Minibinder substitutions against Piroplasmida LSm5

The target was U6 snRNA-associated Sm-like protein LSm5 from Piroplasmida.

Target sequence: MSTIEASAVYLPLALIDKCLGSKIWIIMKNDKEITGTLRGFDDYMNMVLEDVVDYSFSADGVKTTELNDALVNGNNVAMLVPGGKPANLK

Starting binder sequence: SSSKPFKEFIIIAPFLLSLEERKEKIKNNPNFIEEQKEELKEIEELAIRHVKRWGFSKEDIEEFKKVFSKDAKESIEFLEELEKEVKKEEEKEQ

Modelled complex:
Amino acid sequence: MSTIEASAVYLPLALIDKCLGSKIWIIMKNDKEITGTLRGFDDYMNMVLEDVVDYSFSADGVKTTELNDALVNGNNVAMLVPGGKPANLK
Amino acid sequence: SSSKPFKEFIIIAPFLLSLEERKEKIKNNPNFIEEQKEELKEIEELAIRHVKRWGFSKEDIEEFKKVFSKDAKESIEFLEELEKEVKKEEEKEQ
């Protein structure tokens, strides 16, 4: 088998694993954001979150929805920020 | 002496495919790598829009762009190396 360096640069799942039990901030491809505590994930970045805030954006501002739990479809994830949103953001 | 928040907090999570799934996409779609370049560009614009909504400074946004560009380039270079391997494997079948 030919060797290609399929290294840690290509393994965001290892970074996500470090987020188990911690807050994360997810930017979704559908222009939404979700924050929550990561409780579980699979190889396709499907994620189970707890203490969730869902953010929807419009010209008039931000609409938030609070949920106890959410399942995030990995296909919709654009970017994930460990630690959640910084405290001083508005 | 300032810490750069984006160096510590930004993970770029583009479409995750297994190695075998990426090889299959390359084999079956001659435009796959160009499509990934376009998708990465769209993700950068999306992320910048969201970051700006929350009041990150211009300096933080420029640092984000720098980190994103490096990660995107590395991701594309990896796919280009896979393409060479797929092409080499197809040549051995002949």
């Amino acid at each position: 088998m030919s060797t290609i360096e399929a290294s840690a640069v290509y393994l965001p799942l290892a970074l996500i694993d470090k987020c188990l039990g911690s807050k994360i901030w997810i930017i979704m491809k559908n222009d939404k954001e979700i924050t929550g505590t990561l409780r579980g994930f699979d190889d396709y970045m499907n994620m189970v979150l707890e203490d969730v805030v869902d953010y929807s954006f419009s010209a008039d501002g931000v609409k938030t929805t609070e949920l106890n739990d959410a399942l995030v479809n990995g296909n919709n994830v654009a970017m994930l920020v460990p630690g959640g949103k910084p405290a001083n953001l508005k | 002496s300032s810490s750069k928040p984006f160096k510590e907090f930004i993970i770029i999570a583009p479409f995750l495919l297994s190695l075998e799934e990426r090889k299959e996409k390359i084999k079956n779609n001659p435009n796959f790598i160009e499509e990934q370049k376009e998708e990465l560009k769209e993700i950068e614009e999306l992320a910048i829009r969201h970051v700006k909504r929350w009041g990150f400074s211009k300096e933080d946004i420029e640092e984000f762009k720098k980190v994103f560009s490096k990660d995107a380039k590395e991701s594309i270079e990896f796919l280009e190396e896979l393409e060479k391997e797929v092409k080499k494997e197809e040549e051995k079948e002949q």

All structures and changes in binding were computed predictions, and none was checked by experiment.

Trial 1. With L16S in place, the binder was predicted to bind about as well as the starting design, which remained the incumbent. Binder loop residue L16 had rested against target P12 and M45, whereas serine found no lasting partner. Nearby, binder F9 gained contact with target M79, and binder I10 with target P12 and L80, which may have offset the loss.

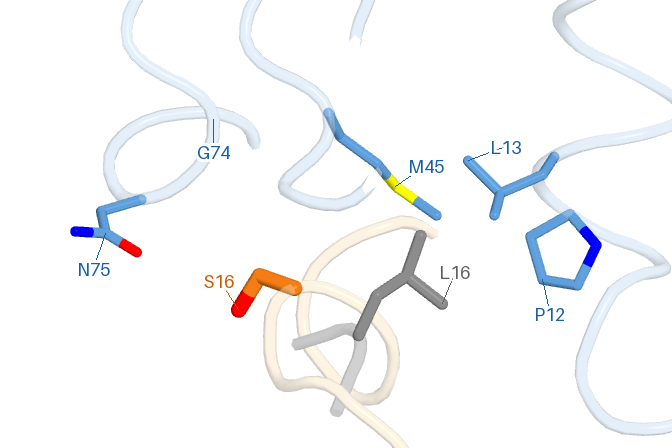
L16S beside target P12, L13, M45, G74 and N75, with the old side chain in gray, the new one in orange and target residues in blue. Dashes in these pictures mark polar contacts in a single prediction; the text counts only contacts that most of the models share.

Trial 2. Following E90L, the binder was expected to hold the target about as tightly as the incumbent, and the substitution was not kept. Neither glutamate nor leucine at this position in binder helix 3 engaged the target, so the added hydrophobic surface probably had nothing to cover.

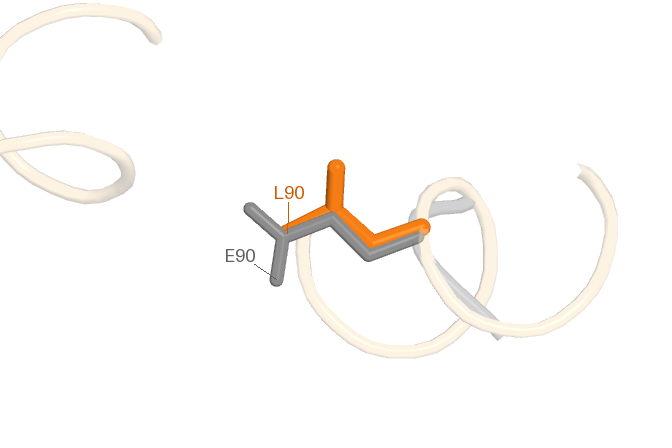
E90L, with the old binder overlaid on the new pose and no target residue near enough to draw.

Trial 3. I11W+H50Y+W54D versus the incumbent gave the incumbent a large predicted advantage. Binder loop residue I11 had contacted target L15 and L80, with a backbone hydrogen bond to the latter. In binder helix 2, H50 had hydrogen-bonded to target D31 and E33, while W54 had bonded to target E33 and lain among target W25, Y55, F57, K85 and L89. The variant could not be placed reliably, so its contacts were unknown. Replacing a large ring with an acid beside target E33 was plausibly costly, but no substitution was isolated.

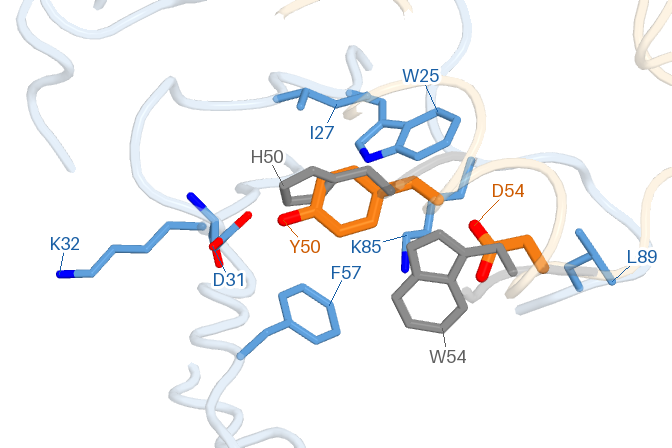
H50Y+W54D with target W25, I27, D31, K32, F57, K85 and L89.

Trial 4. For L46K+E74L+E85R, predicted binding was much looser than the incumbent's. L46, in binder helix 2, had lain against target I27, K29 and D31. Lysine formed a salt bridge to target D31 and a hydrogen bond to the K29 backbone, but left I27. Binder R53 switched its salt bridge from target D31 to E33, and binder H50 lost target K32. In binder helix 3, E74L removed a faint contact with target V9 and Y10, and position 85 stayed unengaged. The new polar bonds may have been a poor exchange for the original packing, though L46K was not tested alone.

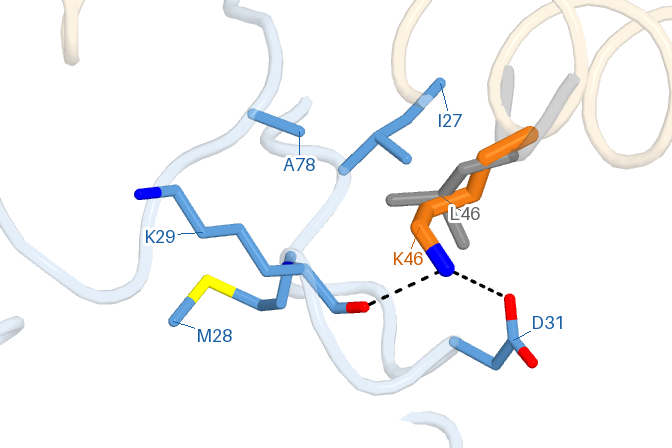
L46K with target I27, M28, K29, D31 and A78.

Trial 5. With S18T in place, modelled binding was essentially unchanged, and the incumbent stood. Neither serine nor threonine at this binder loop position held a contact with the target. Binder F9 and I10 gained the same contacts as in trial 1, again without a net benefit.

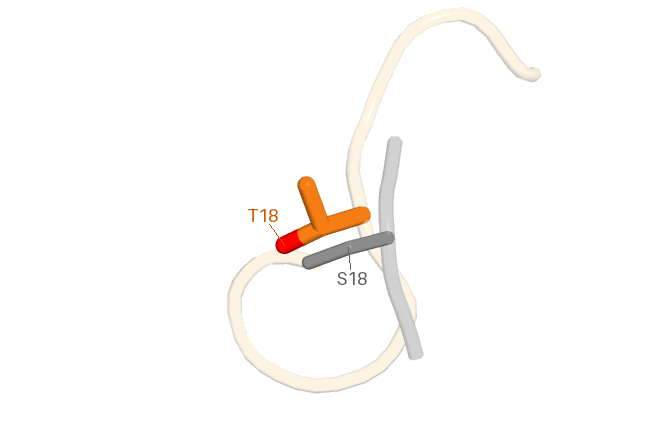
S18T, with no target residue close enough to show.

Trial 6. Following L16I, the binder was predicted to bind about as tightly as the incumbent, which was retained. The branched isoleucine met target G74 instead of P12 and M45, while binder F9, I10 and I12 picked up target M79, L80 and V77, respectively. Together with L16S, this suggested that the loop could settle in several comparable ways and did not depend on leucine here.

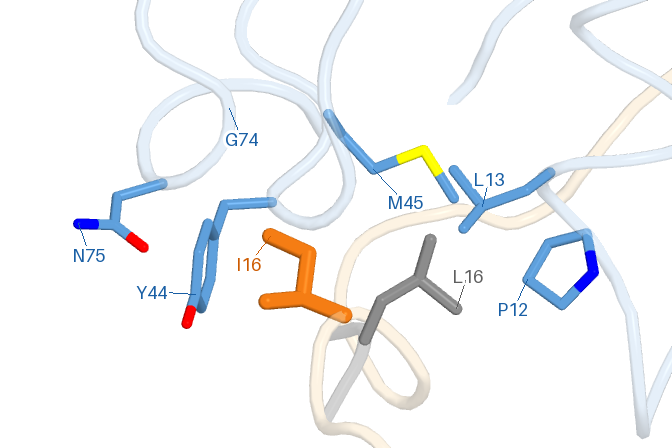
L16I with target P12, L13, Y44, M45, G74 and N75.

Trial 7. Comparing F15Y+R49H+H50Q with the incumbent, the prediction strongly favored the incumbent. Binder loop residue F15 had made no stable contact. In binder helix 2, however, R49 had formed a salt bridge with target D31, and H50 had fitted against target I27, K32 and F57 while bonding to D31 and E33. No dependable pose emerged for the variant. Losing both the arginine's charge and the ring at binder position 50 may have undermined recognition of this acidic patch.

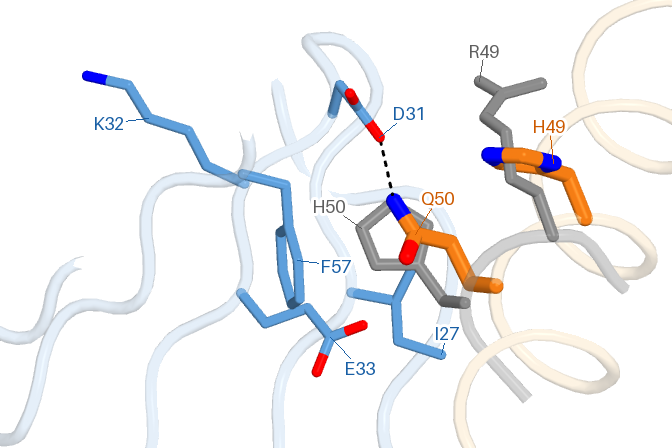
R49H+H50Q with target I27, D31, K32, E33 and F57.

Trial 8. For A47L, the modelled hold on the target was looser than the incumbent's. Alanine in binder helix 2 had sat against target M79. Leucine kept that contact and also reached target I27, which binder L46 then lost. The binder loop gained the same contacts through F9, I10 and I12 as in trial 6. The larger side chain probably crowded a site that its neighbor already filled well.

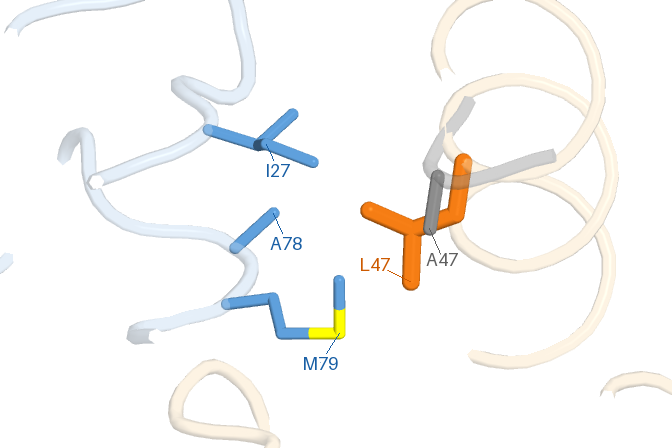
A47L with target I27, A78 and M79.

Trial 9. With I10M in place, predicted binding stayed level with the incumbent's, and isoleucine was kept. In the binder loop, I10 had contacted target M79. Methionine instead lay against target L15, L80 and P82 and made a backbone hydrogen bond with L80. This fuller set of contacts brought no evident gain, for reasons the structure did not reveal.

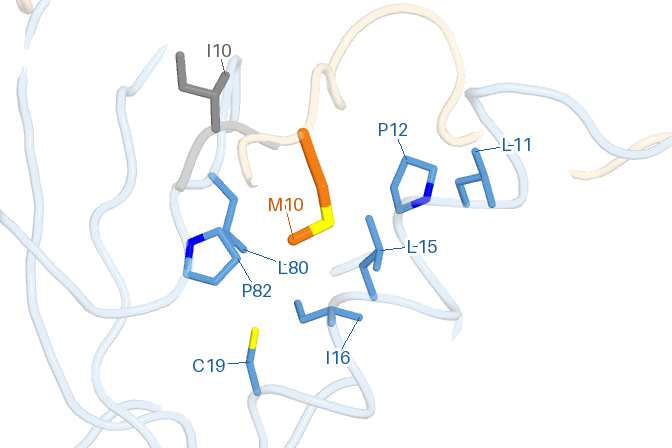
I10M with target L11, P12, L15, I16, C19, L80 and P82, the old binder overlaid on the new pose.

Trial 10. Following P14Q+V51F+F78L, the binder was expected to bind more tightly, and it became the incumbent. In binder helix 2, V51 had only grazed target W25, whereas phenylalanine settled against target W25, I27 and M79. P14Q in the binder loop removed a marginal contact with target A78, and F78L in helix 3 gave up target Y10. The pose shifted, with binder F9 gaining target M79 and binder I10 gaining target P12 and L80. Better coverage of the hydrophobic strand surface by the new ring was a plausible cause, but its share could not be separated.

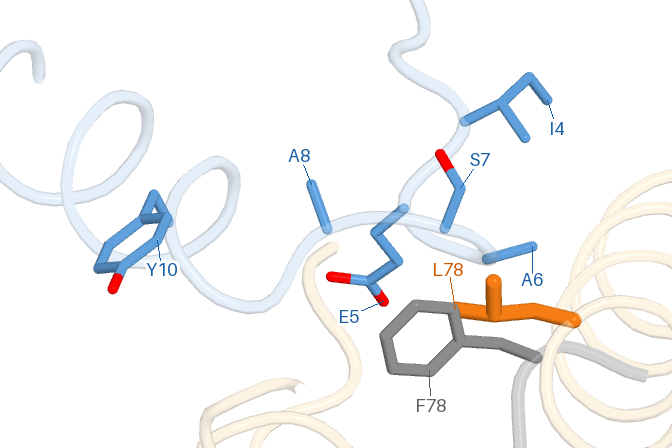
F78L with target I4, E5, A6, S7, A8 and Y10.

Trial 11. S75V versus the new incumbent was a predicted tie, and the substitution was dropped. Position 75 in binder helix 3 had no persistent target contact as either serine or valine. Binder E81 came to touch target I4, with no apparent benefit.

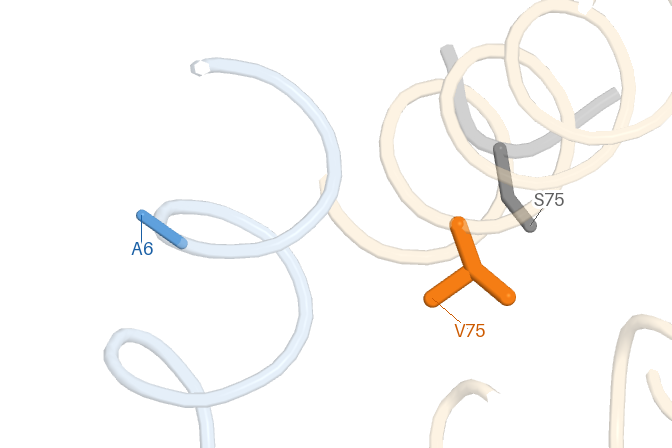
S75V with target A6.

Trial 12. For P5V+F15E+D71Q, computed binding was much like that of the incumbent, which stayed in place. Valine at binder loop position 5 preserved proline's contact with target P86. Binder position 15 only brushed the target before and after, and position 71 in helix 3 remained unengaged. Binder A13 gained a backbone hydrogen bond with target A78 while binder I10 lost target P12, changes that may have balanced out.

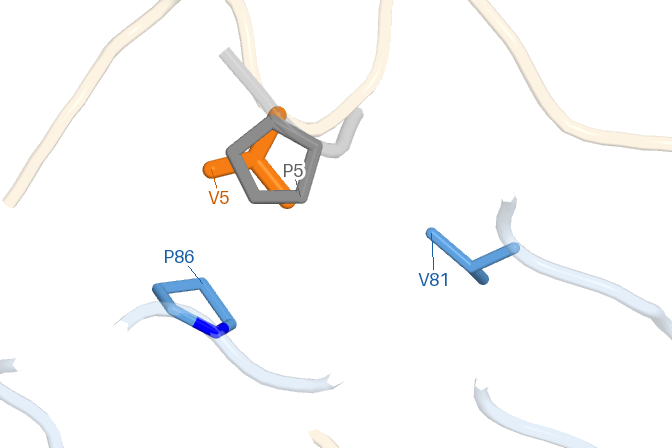
P5V with target V81 and P86.

Trial 13. With I12P in place, the binder was predicted to bind better, and it became the incumbent. Proline kept this binder loop position against target M45 and V77 but, lacking an amide hydrogen, could not donate a backbone hydrogen bond, and the bond to target A78 disappeared. Binder F15 gained target P12 as binder I10 lost it, and binder L16 gained target Y44. Proline restricts backbone motion and may have held the loop in a shape suited to this surface, outweighing the lost bond.

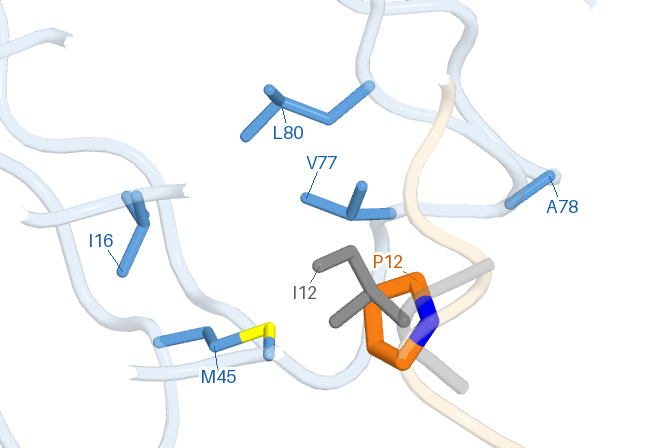
I12P with target I16, M45, V77, A78 and L80.

Trial 14. Following L19Y+R22V+I43L, the binder was expected to bind far less tightly than the incumbent. In binder helix 1, tyrosine reached target E5 and V9 where L19 had held no contact, and position 22 remained without a partner. In binder helix 2, leucine met target A78 just as I43 had. These contacts did not explain the large decline.

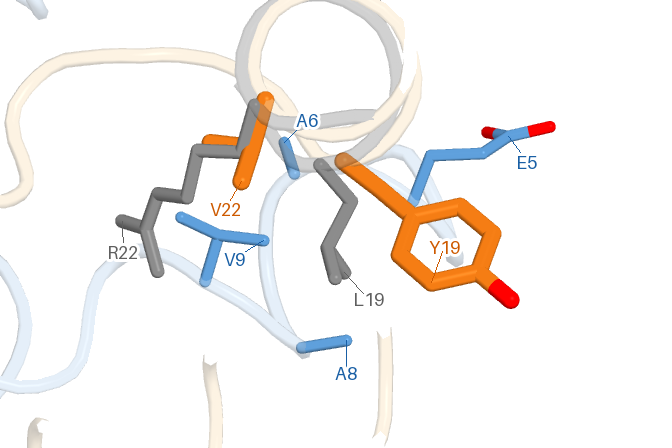
L19Y+R22V with target E5, A6, A8 and V9, the old binder overlaid on the new pose.

Trial 15. L46I+H50R+E85V versus the incumbent left the predicted advantage with the incumbent. Isoleucine at binder position 46 only skimmed target I27, M28 and K29, losing leucine's firmer packing. Binder R50 formed a salt bridge with target E33 and hydrogen bonds to the backbone of M28, N30 and K32, but lacked histidine's contacts with target D31 and F57. Binder R49 and R53 both lost their salt bridges to target D31, while binder V85 in helix 3 touched target M1. As in trial 4, new polar bonds apparently failed to repay disruption around target D31.

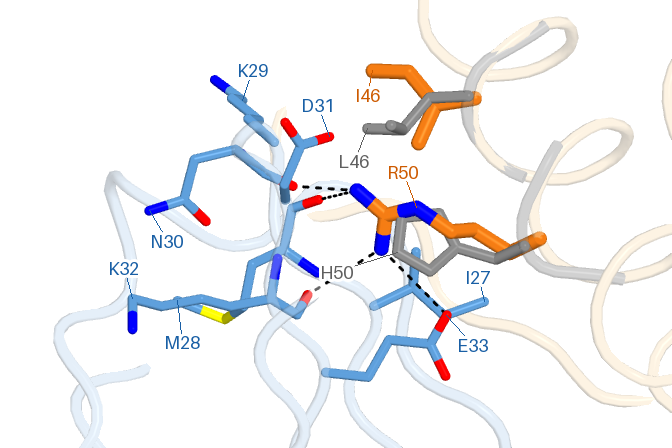
L46I+H50R with target I27, M28, K29, N30, D31, K32 and E33.

Trial 16. For I10V+D71V+E83K, predicted binding was looser than the incumbent's. Valine in the binder loop retained isoleucine's contacts with target L15, I16 and M45 and its backbone bond to L80, but exchanged packing against target L80 for P12. In binder helix 3, V71 newly grazed target V9, and position 83 stayed free. The shorter side chain at position 10 may have filled its site less well, though the helix substitutions could also have been responsible.

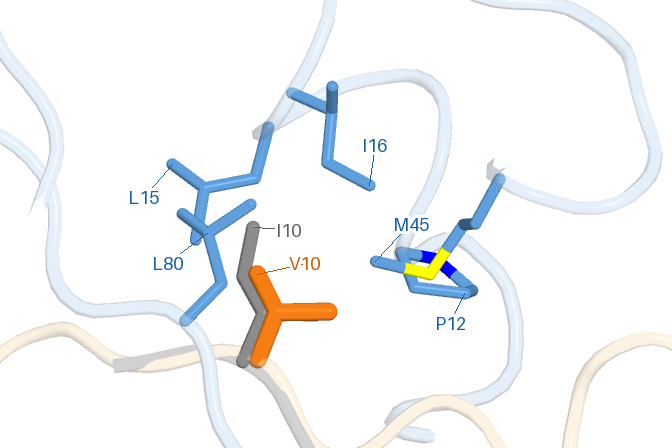
I10V with target P12, L15, I16, M45 and L80.

The best design overall came from trial 13 and carried I12P+P14Q+V51F+F78L. It was predicted to bind far better than the starting design, with a confidently modelled interface.

Final binder sequence: SSSKPFKEFIIPAQFLLSLEERKEKIKNNPNFIEEQKEELKEIEELAIRHFKRWGFSKEDIEEFKKVFSKDAKESIELLEELEKEVKKEEEKEQ

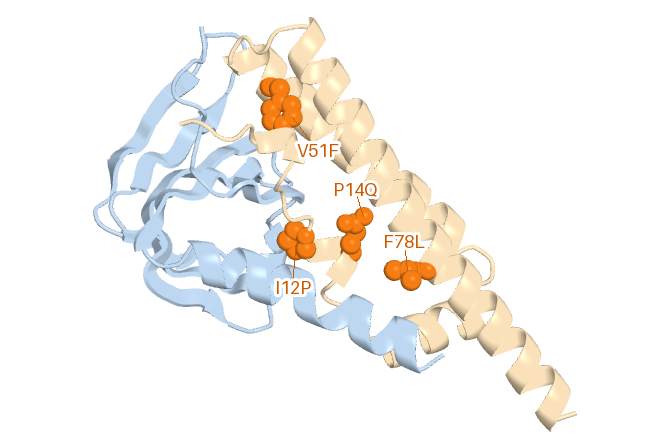
The whole final complex, with the target in pale blue, the binder in pale orange and the side chains of I12P+P14Q+V51F+F78L as orange spheres.

The predictions favored a binder whose helix 2 covered both the target's hydrophobic strands and the adjacent acidic patch. On the hydrophobic side, this meant binder I43 against target A78, leucine at binder 46 against target I27, and a small alanine at binder 47 against target M79. An aromatic ring at binder 51, introduced with P14Q and F78L, covered target W25 and M79, supported by binder F56 and F64. On the acidic side, positively charged binder R49 and R53 paired with target D31, while binder H50 and W54 combined ring packing with hydrogen bonds to target E33 and, for the histidine, D31.

In the binder's N-terminal loop, the predictions favored a sizeable hydrophobic residue at position 10, backbone-bonded to target L80, and proline at position 12 against target M45 and V77. That proline was the only gain traced to a single substitution. The individual changes at binder positions 16, 18, 75 and 90 made little difference. The predictions argued against extra bulk at binder position 47 and against the combinations that replaced L46, R49, H50 or W54, even when new salt bridges formed. They also disfavored I10V+D71V+E83K and, strongly, L19Y+R22V+I43L, so largely preserving contacts was not enough to preserve predicted binding.